# A minibinder against a DUF4007 family protein

The target is a DUF4007 family protein from Cytophagales.

Target sequence: MLSKNAFSMLPSLKYTFSGHDSFQCRLLWLKKGYDYLREGRSFTADDAPVILGVGNNMVRAIKHWLRAFGLVDEATDTPTKLADLIFGGRDADAPFDAFLEDNATLWLLHYQLVKTRFASTYWIIFNEFRKRKIEFTREDYGRFIEQKGREEGFSISPKSIIDDFGVFLKMYHRGIAERGVKTKDREDSFSGILTELNLVHSFPRKTEDGKGEIPVFVITPSDRDDVPADWILYCLLDSPGVGLSVSLETLENDPGMPCAVFAMNRAGLRRKIEQLVSQYDFLTYNDQAGVRELQFREKPADKYKVLRDYYVPANV

Starting binder sequence: DEEIERLAERAVERYGSDLLYDAIKDYDDPENRISMLAQILEESEPDYPYPTLYRAAQRIHDDLTS

Co-folded model of the target and the binder:
Amino acid sequence: MLSKNAFSMLPSLKYTFSGHDSFQCRLLWLKKGYDYLREGRSFTADDAPVILGVGNNMVRAIKHWLRAFGLVDEATDTPTKLADLIFGGRDADAPFDAFLEDNATLWLLHYQLVKTRFASTYWIIFNEFRKRKIEFTREDYGRFIEQKGREEGFSISPKSIIDDFGVFLKMYHRGIAERGVKTKDREDSFSGILTELNLVHSFPRKTEDGKGEIPVFVITPSDRDDVPADWILYCLLDSPGVGLSVSLETLENDPGMPCAVFAMNRAGLRRKIEQLVSQYDFLTYNDQAGVRELQFREKPADKYKVLRDYYVPANV
Amino acid sequence: DEEIERLAERAVERYGSDLLYDAIKDYDDPENRISMLAQILEESEPDYPYPTLYRAAQRIHDDLTS
């Protein structure tokens, strides 16, 4: 029999499919919002749109995305340590990547977006939905969320689900705005912050009635050579349920683990493990007697050191 | 003024009216449509202050919806 605290042992499963006012996060919005807060300003100030250089509803969207990426504390809207490390807070001599010029930083932000579970669609798509549907449409996602709501006891309007999925597409897929118009170098002006990761692709499919076409989307797992091996280690250190040993099967298949979060195949995962074991003497990989596990001799106390190892040259 | 008109014209030449319309057509609120156009303009014209970009975006929006 479960204790009276059984529900406190489960994650809080609040689902949020809105709060962004239909706006994807644009490339410079996180730094704009970060700098704005570090100047001692409030998102509720009347002059916030003017200072941020965005529309009134976009101020609320910037606040939403800062929370979704784990760059501000949800209760206080104060920047997190991760935000200070990336953008150059008061304690950092140099930012890791204030202008998001390294795709590794975009992968870290992608990781954050999925793992915070603040914006529910990102956790759901990468950990649950794409495992069910290799090729999917808006309607497929809508049906998935409706069924999930019946099973878990929540209800979301179809309009909110469709809008939220549209925002997801704008975050990751460069081609939505270009379907009816030729591609140009300038399509980045219409795109969200994560389109450079090339995680979401599309192709047209004829509708059942034959009268038109709809886009079909796909997220294909790959080796993810542009994801640093350190991001796998960061994921494990950032996951409270991971002890001193984690099986290869868990790393490949479990929600919130590297292959789900990064859409990474087994070959890529194995290469990252080999790199980590080579780089860190506190890690070993055991592949004996049918046991395949990554093992910590001890866990580093500071997960952010793992990020520093990537951004700050070790050979100095 | 004339600067606003040239800025709006450059945006239409750069992106095309069809692409600009597609970027805003899903927003019911005109303020959101204009704001999105202004964000698109900021990417191609980063040296202009936001109020100038917003005014050019208003001109583009008026043309796209008239």
């Amino acid at each position: 029999m479960l204790s009276k605290n059984a529900f406190s042992m489960l994650p809080s499963l609040k689902y949020t499919f809105s709060g962004h006012d239909s706006f994807q996060c644009r490339l410079l919005w996180l730094k704009k919002g970060y700098d704005y807060l570090r100047e001692g300003r409030s998102f509720t100030a009347d002059d916030a749109p003017v200072i941020l250089g965005v529309g009134n509803n976009m101020v609320r969207a910037i606040k939403h995305w800062l929370r979704a990426f784990g760059l501000v504390d949800e209760a206080t809207d104060t920047p997190t340590k991760l935000a200070d490390l990336i953008f150059g807070g008061r304690d950092a001599d140099a930012p890791f990547d204030a202008f998001l010029e390294d795709n590794a930083t975009l992968w870290l932000l992608h990781y954050q977006l999925v793992k915070t579970r603040f914006a529910s669609t990102y956790w759901i798509i990468f950990n649950e939905f794409r495992k069910r549907k290799i090729e999917f449409t808006r309607e497929d996602y809508g049906r998935f969320i409706e069924q999930k709501g019946r099973e878990e006891g929540f209800s979301i309007s179809p309009k909110s689900i469709i809008d939220d999925f549209g925002v997801f597409l704008k975050m990751y897929h460069r081609g939505i705005a270009e379907r009816g118009v030729k591609t140009k170098d300038r399509e980045d002006s219409f795109s969200g912050i994560l389109t450079e990761l090339n995680l979401v692709h599309s192709f047209p499919r004829k509708t059942e009635d034959g009268k038109g076409e709809i886009p079909v989307f796909v997220i294909t797992p790959s080796d993810r050579d542009d994801v640093p091996a350190d991001w796998i280690l960061y994921c494990l250190l950032d996951s409270p349920g991971v002890g001193l040993s984690v099986s290869l099967e868990t790393l490949e298949n479990d929600p919130g683990m590297p292959c789900a979060v990064f859409a990474m195949n087994r070959a890529g995962l194995r290469r990252k493990i080999e790199q980590l074991v080579s780089q860190y003497d506190f890690l070993t990989y055991n592949d004996q007697a049918g046991v395949r596990e990554l093992q910590f001799r001890e866990k580093p106390a500071d997960k952010y050191k793992v990020l520093r190892d990537y951004y700050v040259p070790a050979n100095v | 003024d004339e600067e606003i008109e040239r800025l709006a014209e450059r945006a239409v030449e750069r992106y095309g009216s069809d692409l600009l319309y597609d970027a805003i057509k899903d927003y019911d609120d005109p303020e959101n449509r204009i704001s999105m156009l202004a964000q698109i303009l900021e990417e191609s014209e980063p040296d202009y202050p936001y109020p100038t970009l917003y005014r050019a975006a208003q001109r583009i929006h008026d043309d796209l919806t008239s």

All structures and effects on binding described here are computed predictions, not measurements.

## E2D and L19A

The E2D/L19A mutant should bind the target about as well as the parent sequence, which is retained. Binder position 2, in helix 1, makes no lasting contact with either acid. In helix 2, alanine still touches target F190 as L19 does, suggesting that a small nonpolar group can serve beside this ring.

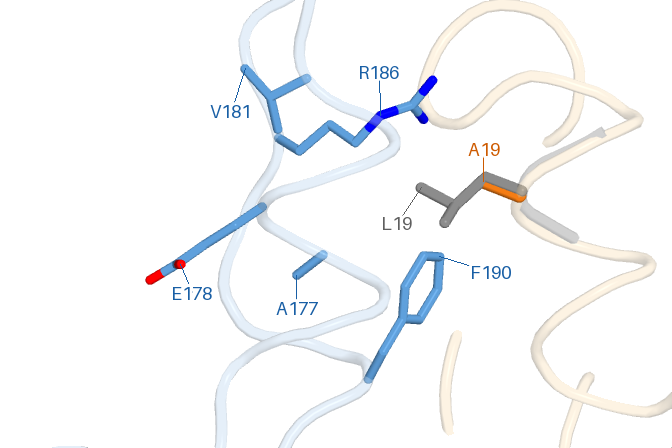
L19A near target V181, R186 and F190, with the old side chain gray, the new one orange and target residues blue. Only one of the repeated predictions is pictured each time, with dashes for its possible hydrogen bonds; the discussion ignores those that don't recur across predictions.

## Q39A and E43R

The Q39A/E43R variant is predicted to lose affinity and is set aside. In the parent's helix 3, Q39 lies against target R26 and M58 and hydrogen-bonds to W29 and the G53 backbone, while E43 forms a salt bridge with R26. The variant has no reliable pose, but alanine lacks the amide, and arginine would plausibly repel R26.

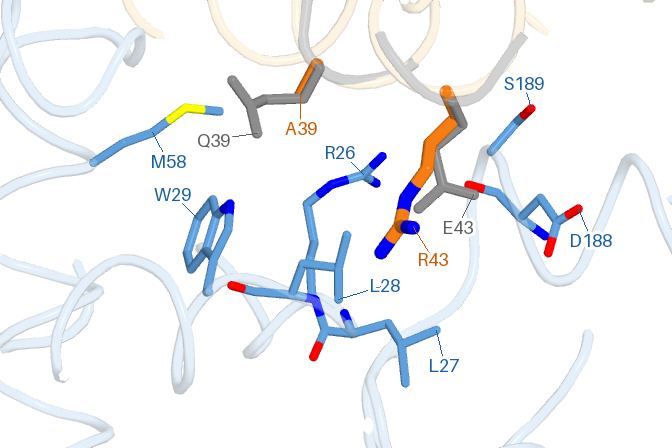
Q39A and E43R near target R26, W29, M58 and S189.

## Y27L and E42P

With Y27L and E42P, the predicted association deteriorates, so the parent stands. The binder's loop residue Y27 rests on target S22 and F23 and hydrogen-bonds to K170 and the S22 backbone; binder E42 pairs with target K32. No dependable pose emerges. Leucine cannot make those side-chain hydrogen bonds and proline may distort helix 3, so either could be responsible.

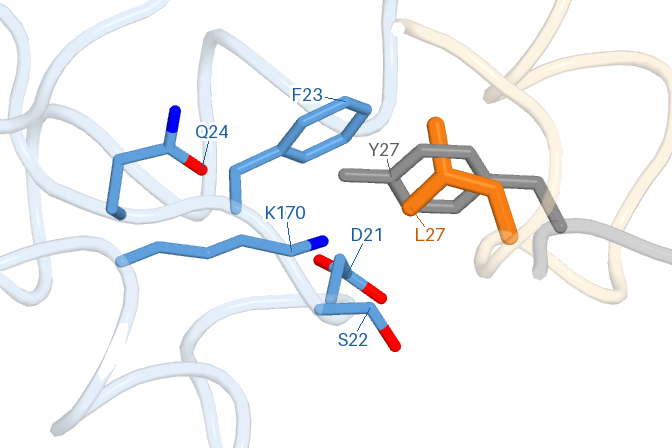
Y27L near target S22, F23 and K170.

## E31K and Y50H

The E31K/Y50H mutant should bind far less avidly than the parent sequence and is dropped. Binder E31 hydrogen-bonds to target N56, while Y50, in helix 4, covers target G53 and V54 and bonds to the G55 backbone. Glycines leave backbone exposed for a broad ring to lie on. The smaller histidine or the charge reversal may be at fault, but the variant's placement is uncertain.

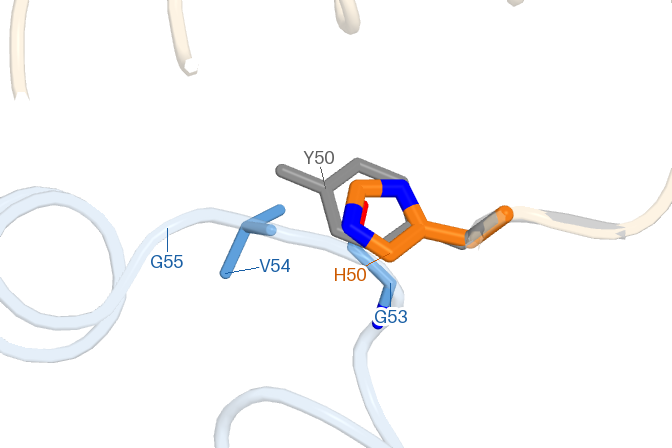
Y50H near target G53, V54 and G55, with the variant laid onto the earlier design's pose.

## S35D and Y54Q

The S35D/Y54Q variant gains affinity in the prediction and becomes the parent sequence. In helix 3, serine touches target M58, whereas aspartate also reaches G55. Binder position 54 has no steady contact before or after. A closer fit at 35 is a plausible cause, though neither replacement is tested alone. The gain comes despite the loss of binder Y50's hydrogen bond to G55.

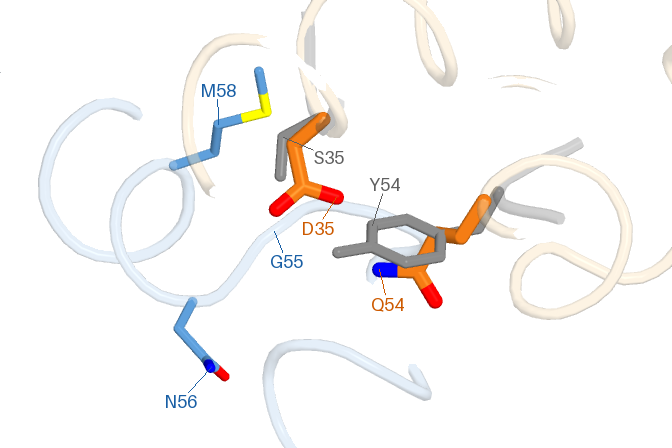
S35D and Y54Q, with target G55, N56 and M58.

## L19A and I24V

With L19A and I24V, the modelled association weakens, and the pair is discarded. This time binder A19 loses the contact that leucine makes with target F190, while position 24 stays clear of the target. Trimming both side chains may loosen helix 2, since L19A was tolerated earlier.

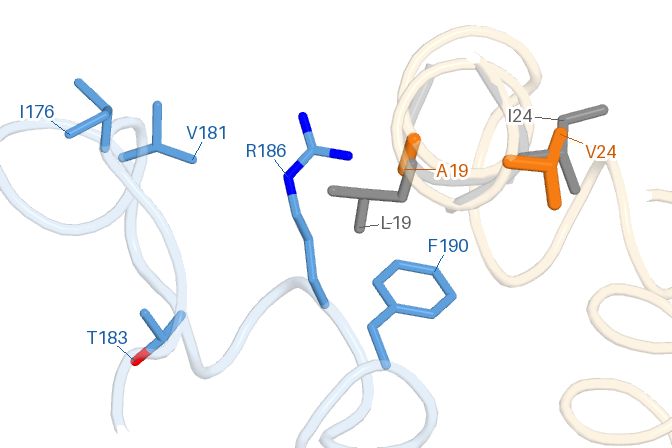
L19A and I24V, with target V181, R186 and F190.

## L19F and Q39N

The L19F/Q39N mutant should bind less avidly than the parent sequence, which remains in place. Binder F19 extends from target F190 to R186 and S189, but binder Y15 loses its F190 contact. The shorter N39 keeps M58 and hydrogen-bonds to R26, yet no longer bonds to W29 or G53. Glutamine's reach may matter more than added bulk at 19.

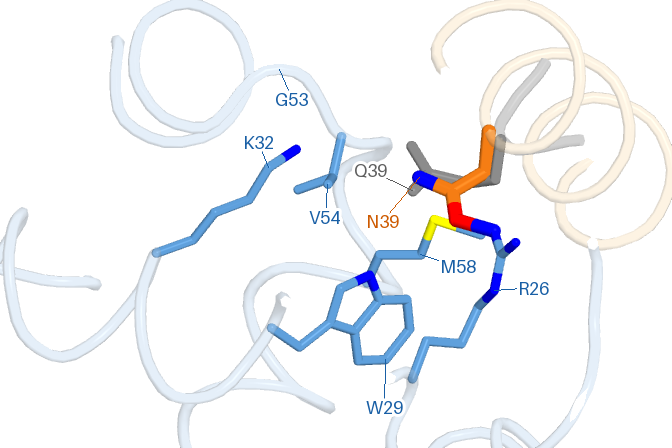
Q39N near target R26, W29, G53 and M58.

## N32Y and E43Y

The N32Y/E43Y variant is predicted to lose much of its affinity and is not kept. Binder N32 fits against target F23 and N57, hydrogen-bonding to the latter. No trustworthy pose is found, but tyrosine probably crowds this site, and at 43 it cannot supply the charge that pairs with target R26.

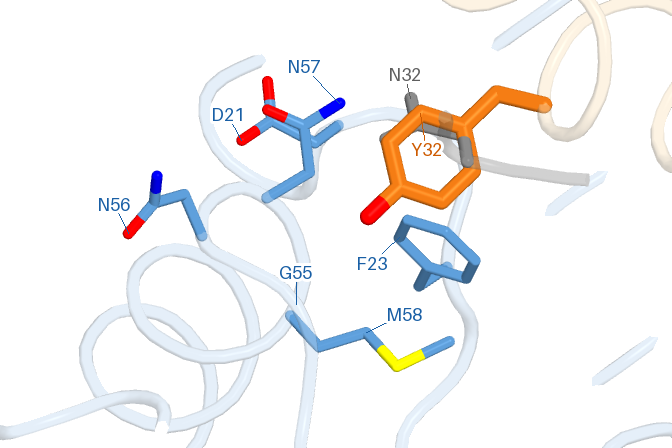
N32Y near target D21, F23, N57 and M58.

## I24V and E42T

With I24V and E42T, the computed association improves, and both are carried forward. Binder position 24 still makes no steady contact, and threonine gives up E42's salt bridge to target K32, which therefore seems dispensable. Elsewhere, binder N32 gains a hydrogen bond to the target D21 backbone and Y27 gains one to Q24, while others are lost. Contacts at the replaced positions do not explain the gain.

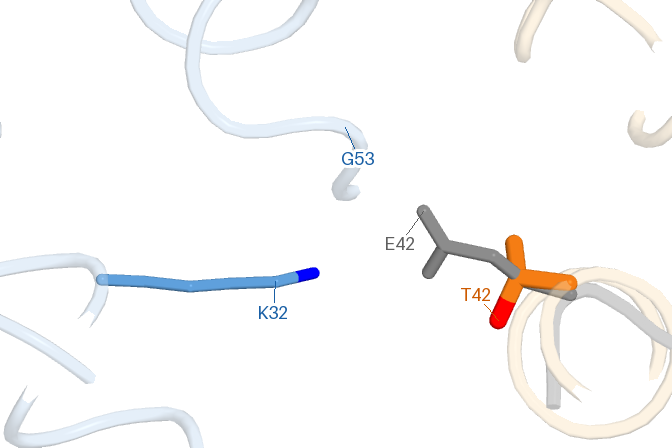
E42T near target K32 and G53.

## A23V and Y50Q

The A23V/Y50Q mutant should bind much less avidly than the parent sequence and is abandoned. Binder A23 sits against target F190, where a branched valine may not fit, and glutamine removes the ring that covers target G53 and V54. The variant cannot be placed with confidence, and the two effects cannot be separated.

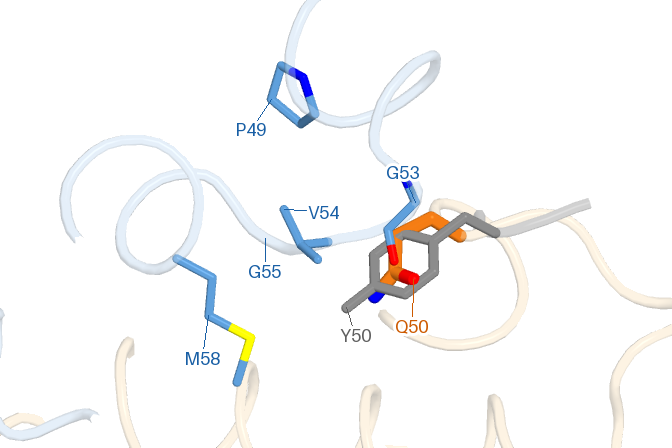
Y50Q near target G53, V54 and G55.

## M36Y and P51E

The M36Y/P51E variant roughly keeps its predicted affinity, leaving the parent unchanged. Binder M36 only grazes target Q24, R26 and M58, whereas tyrosine lies against F23 and Q24 and hydrogen-bonds to Q24. Binder Y27 loses its own bond to Q24, so the exchange may cancel out. E51 just brushes target V50, where proline has no steady contact.

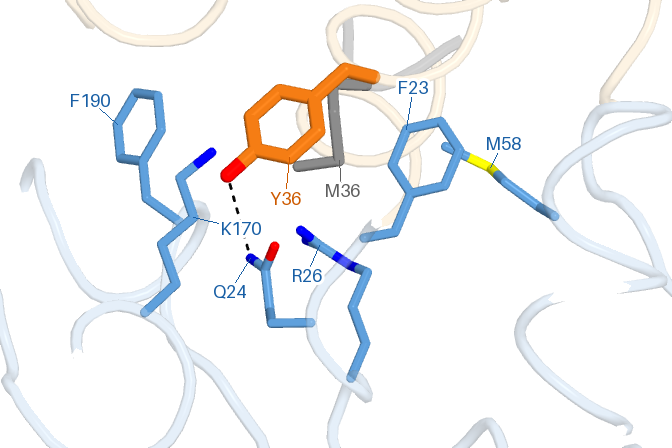
M36Y near target F23, Q24, R26 and M58.

## L19A and H61V

With L19A and H61V, the predicted association strengthens, giving a new parent sequence. Binder A19 keeps the contact with target F190, and position 61, in helix 4, has no steady contact either way. Binder Y15 gains packing on target S189 and D29 gains a hydrogen bond to N57, while Y50 again loses its bond to G55. Given the mixed results with L19A, the benefit may be indirect and dependent on the surrounding sequence.

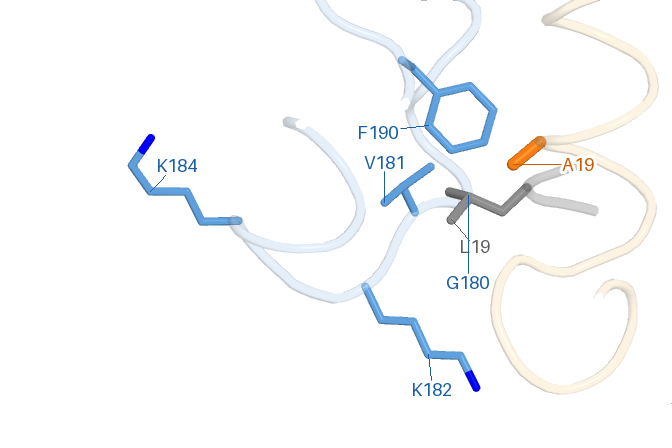
L19A near target V181, K184 and F190.

## N32D and D35A

The N32D/D35A mutant should bind less avidly than the parent sequence and is not adopted. Binder D32 keeps target F23 and N57 but loses the hydrogen bond to the D21 backbone, probably because a carboxylate lacks the amide's donor group. A35 retains M58 but not G55. Binder D28 also loses a salt bridge to target K159, although D26 gains one to K170.

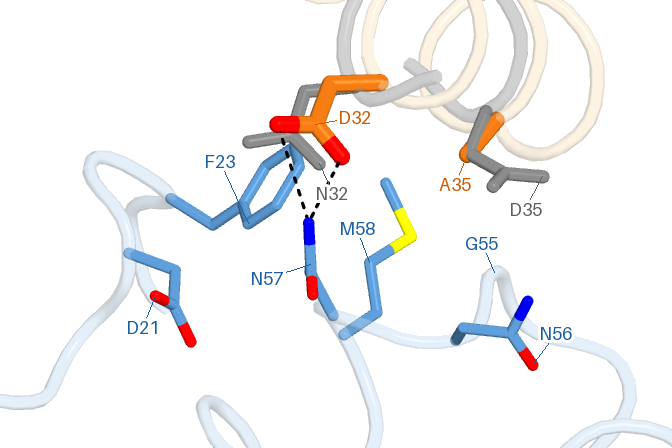
N32D and D35A near target D21, F23, G55, N57 and M58.

## D22T and I40M

The D22T/I40M variant suffers a large predicted loss of affinity, so the parent is kept. Threonine loses binder D22's contact with target A177. In helix 3, I40 touches target S189 and F190, but methionine holds only F190. Neighbouring Q39 loses its packing on target R26 and its bond to W29, suggesting that branched isoleucine helps seat this helix.

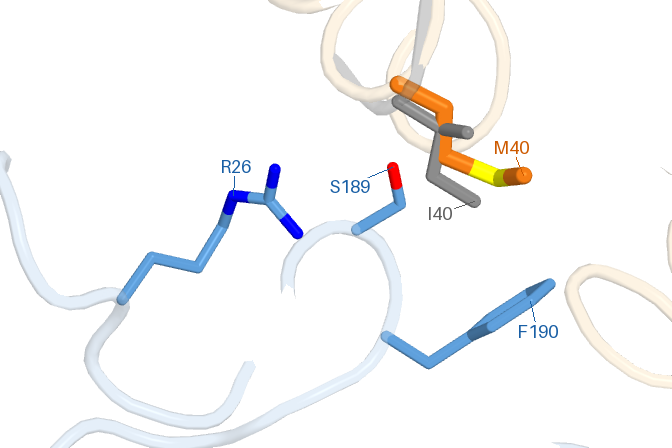
I40M near target R26, S189 and F190.

## D22M and Q39M

With D22M and Q39M, the modelled association deteriorates sharply, and neither is retained. Binder position 22 again loses target A177. M39 lies against target R26, V54 and M58 but cannot reproduce glutamine's hydrogen bonds to W29 and G53, and binder E43 loses its bond to S189. Nonpolar packing appears to be a poor substitute for the amide, though position 22 may share the cost.

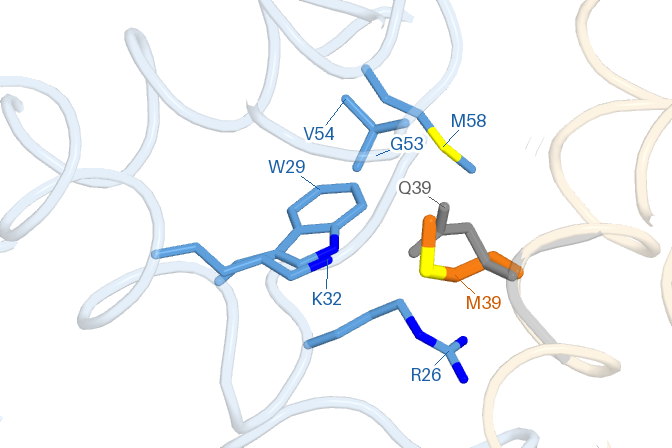
Q39M near target R26, W29, G53, V54 and M58.

## D35E and Y50F

The D35E/Y50F mutant should bind far less avidly than the parent sequence and is set aside. Binder E35 adds hydrogen bonds to the backbone of target N57 and M58, and F50 covers G53, V54 and G55. However, binder D29, E31 and Q39 lose their bonds to target N57, N56 and W29, respectively. The longer acid may displace its neighbours, although an effect of the missing hydroxyl cannot be excluded.

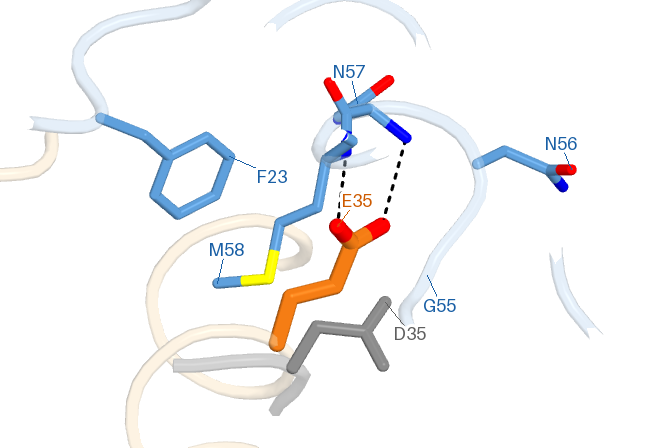
D35E near target G55, N56, N57 and M58.

## What the target wants from a binder

The best design carries L19A, I24V, S35D, E42T, Y54Q and H61V. It has a confidently modelled interface and is predicted to bind far better than the starting binder.

Final binder sequence: DEEIERLAERAVERYGSDALYDAVKDYDDPENRIDMLAQILTESEPDYPYPTLQRAAQRIVDDLTS

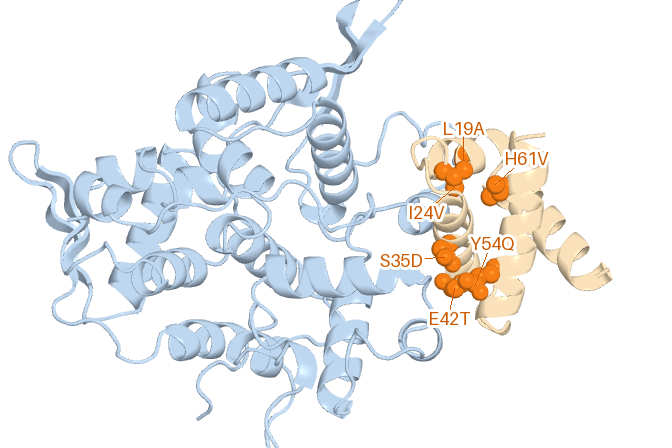
The final complex, with the target pale blue, the binder pale orange and side chains that differ from the start as orange spheres.

Because replacements come in pairs, preferences at single positions are inferences. Around target F190, the predictions favor nonpolar packing from binder Y15, A19, L20, A23 and I40, with alanine sufficient at 19 in the final sequence. They also favor keeping D22 beside target A177, Y27 against S22, F23 and K170, and Y50 over G53 and V54.

Along helix 3, the predictions favor polar side chains of the right length: glutamate at 31 for target N56, asparagine at 32 for D21 and N57, aspartate at 35 beside G55 and M58, glutamine at 39 for W29 and G53, and glutamate at 43 for R26. Binder position 36 appears to accept an aromatic ring, and 42 needs no charge.

The predictions disfavor variants that reverse the charge at 31 or 43, add bulk at 23 or 32, put proline in helix 3, or replace Y27, Q39, I40 or Y50. Extra contacts at one position appear to be worth little when they cost the surrounding hydrogen bonds.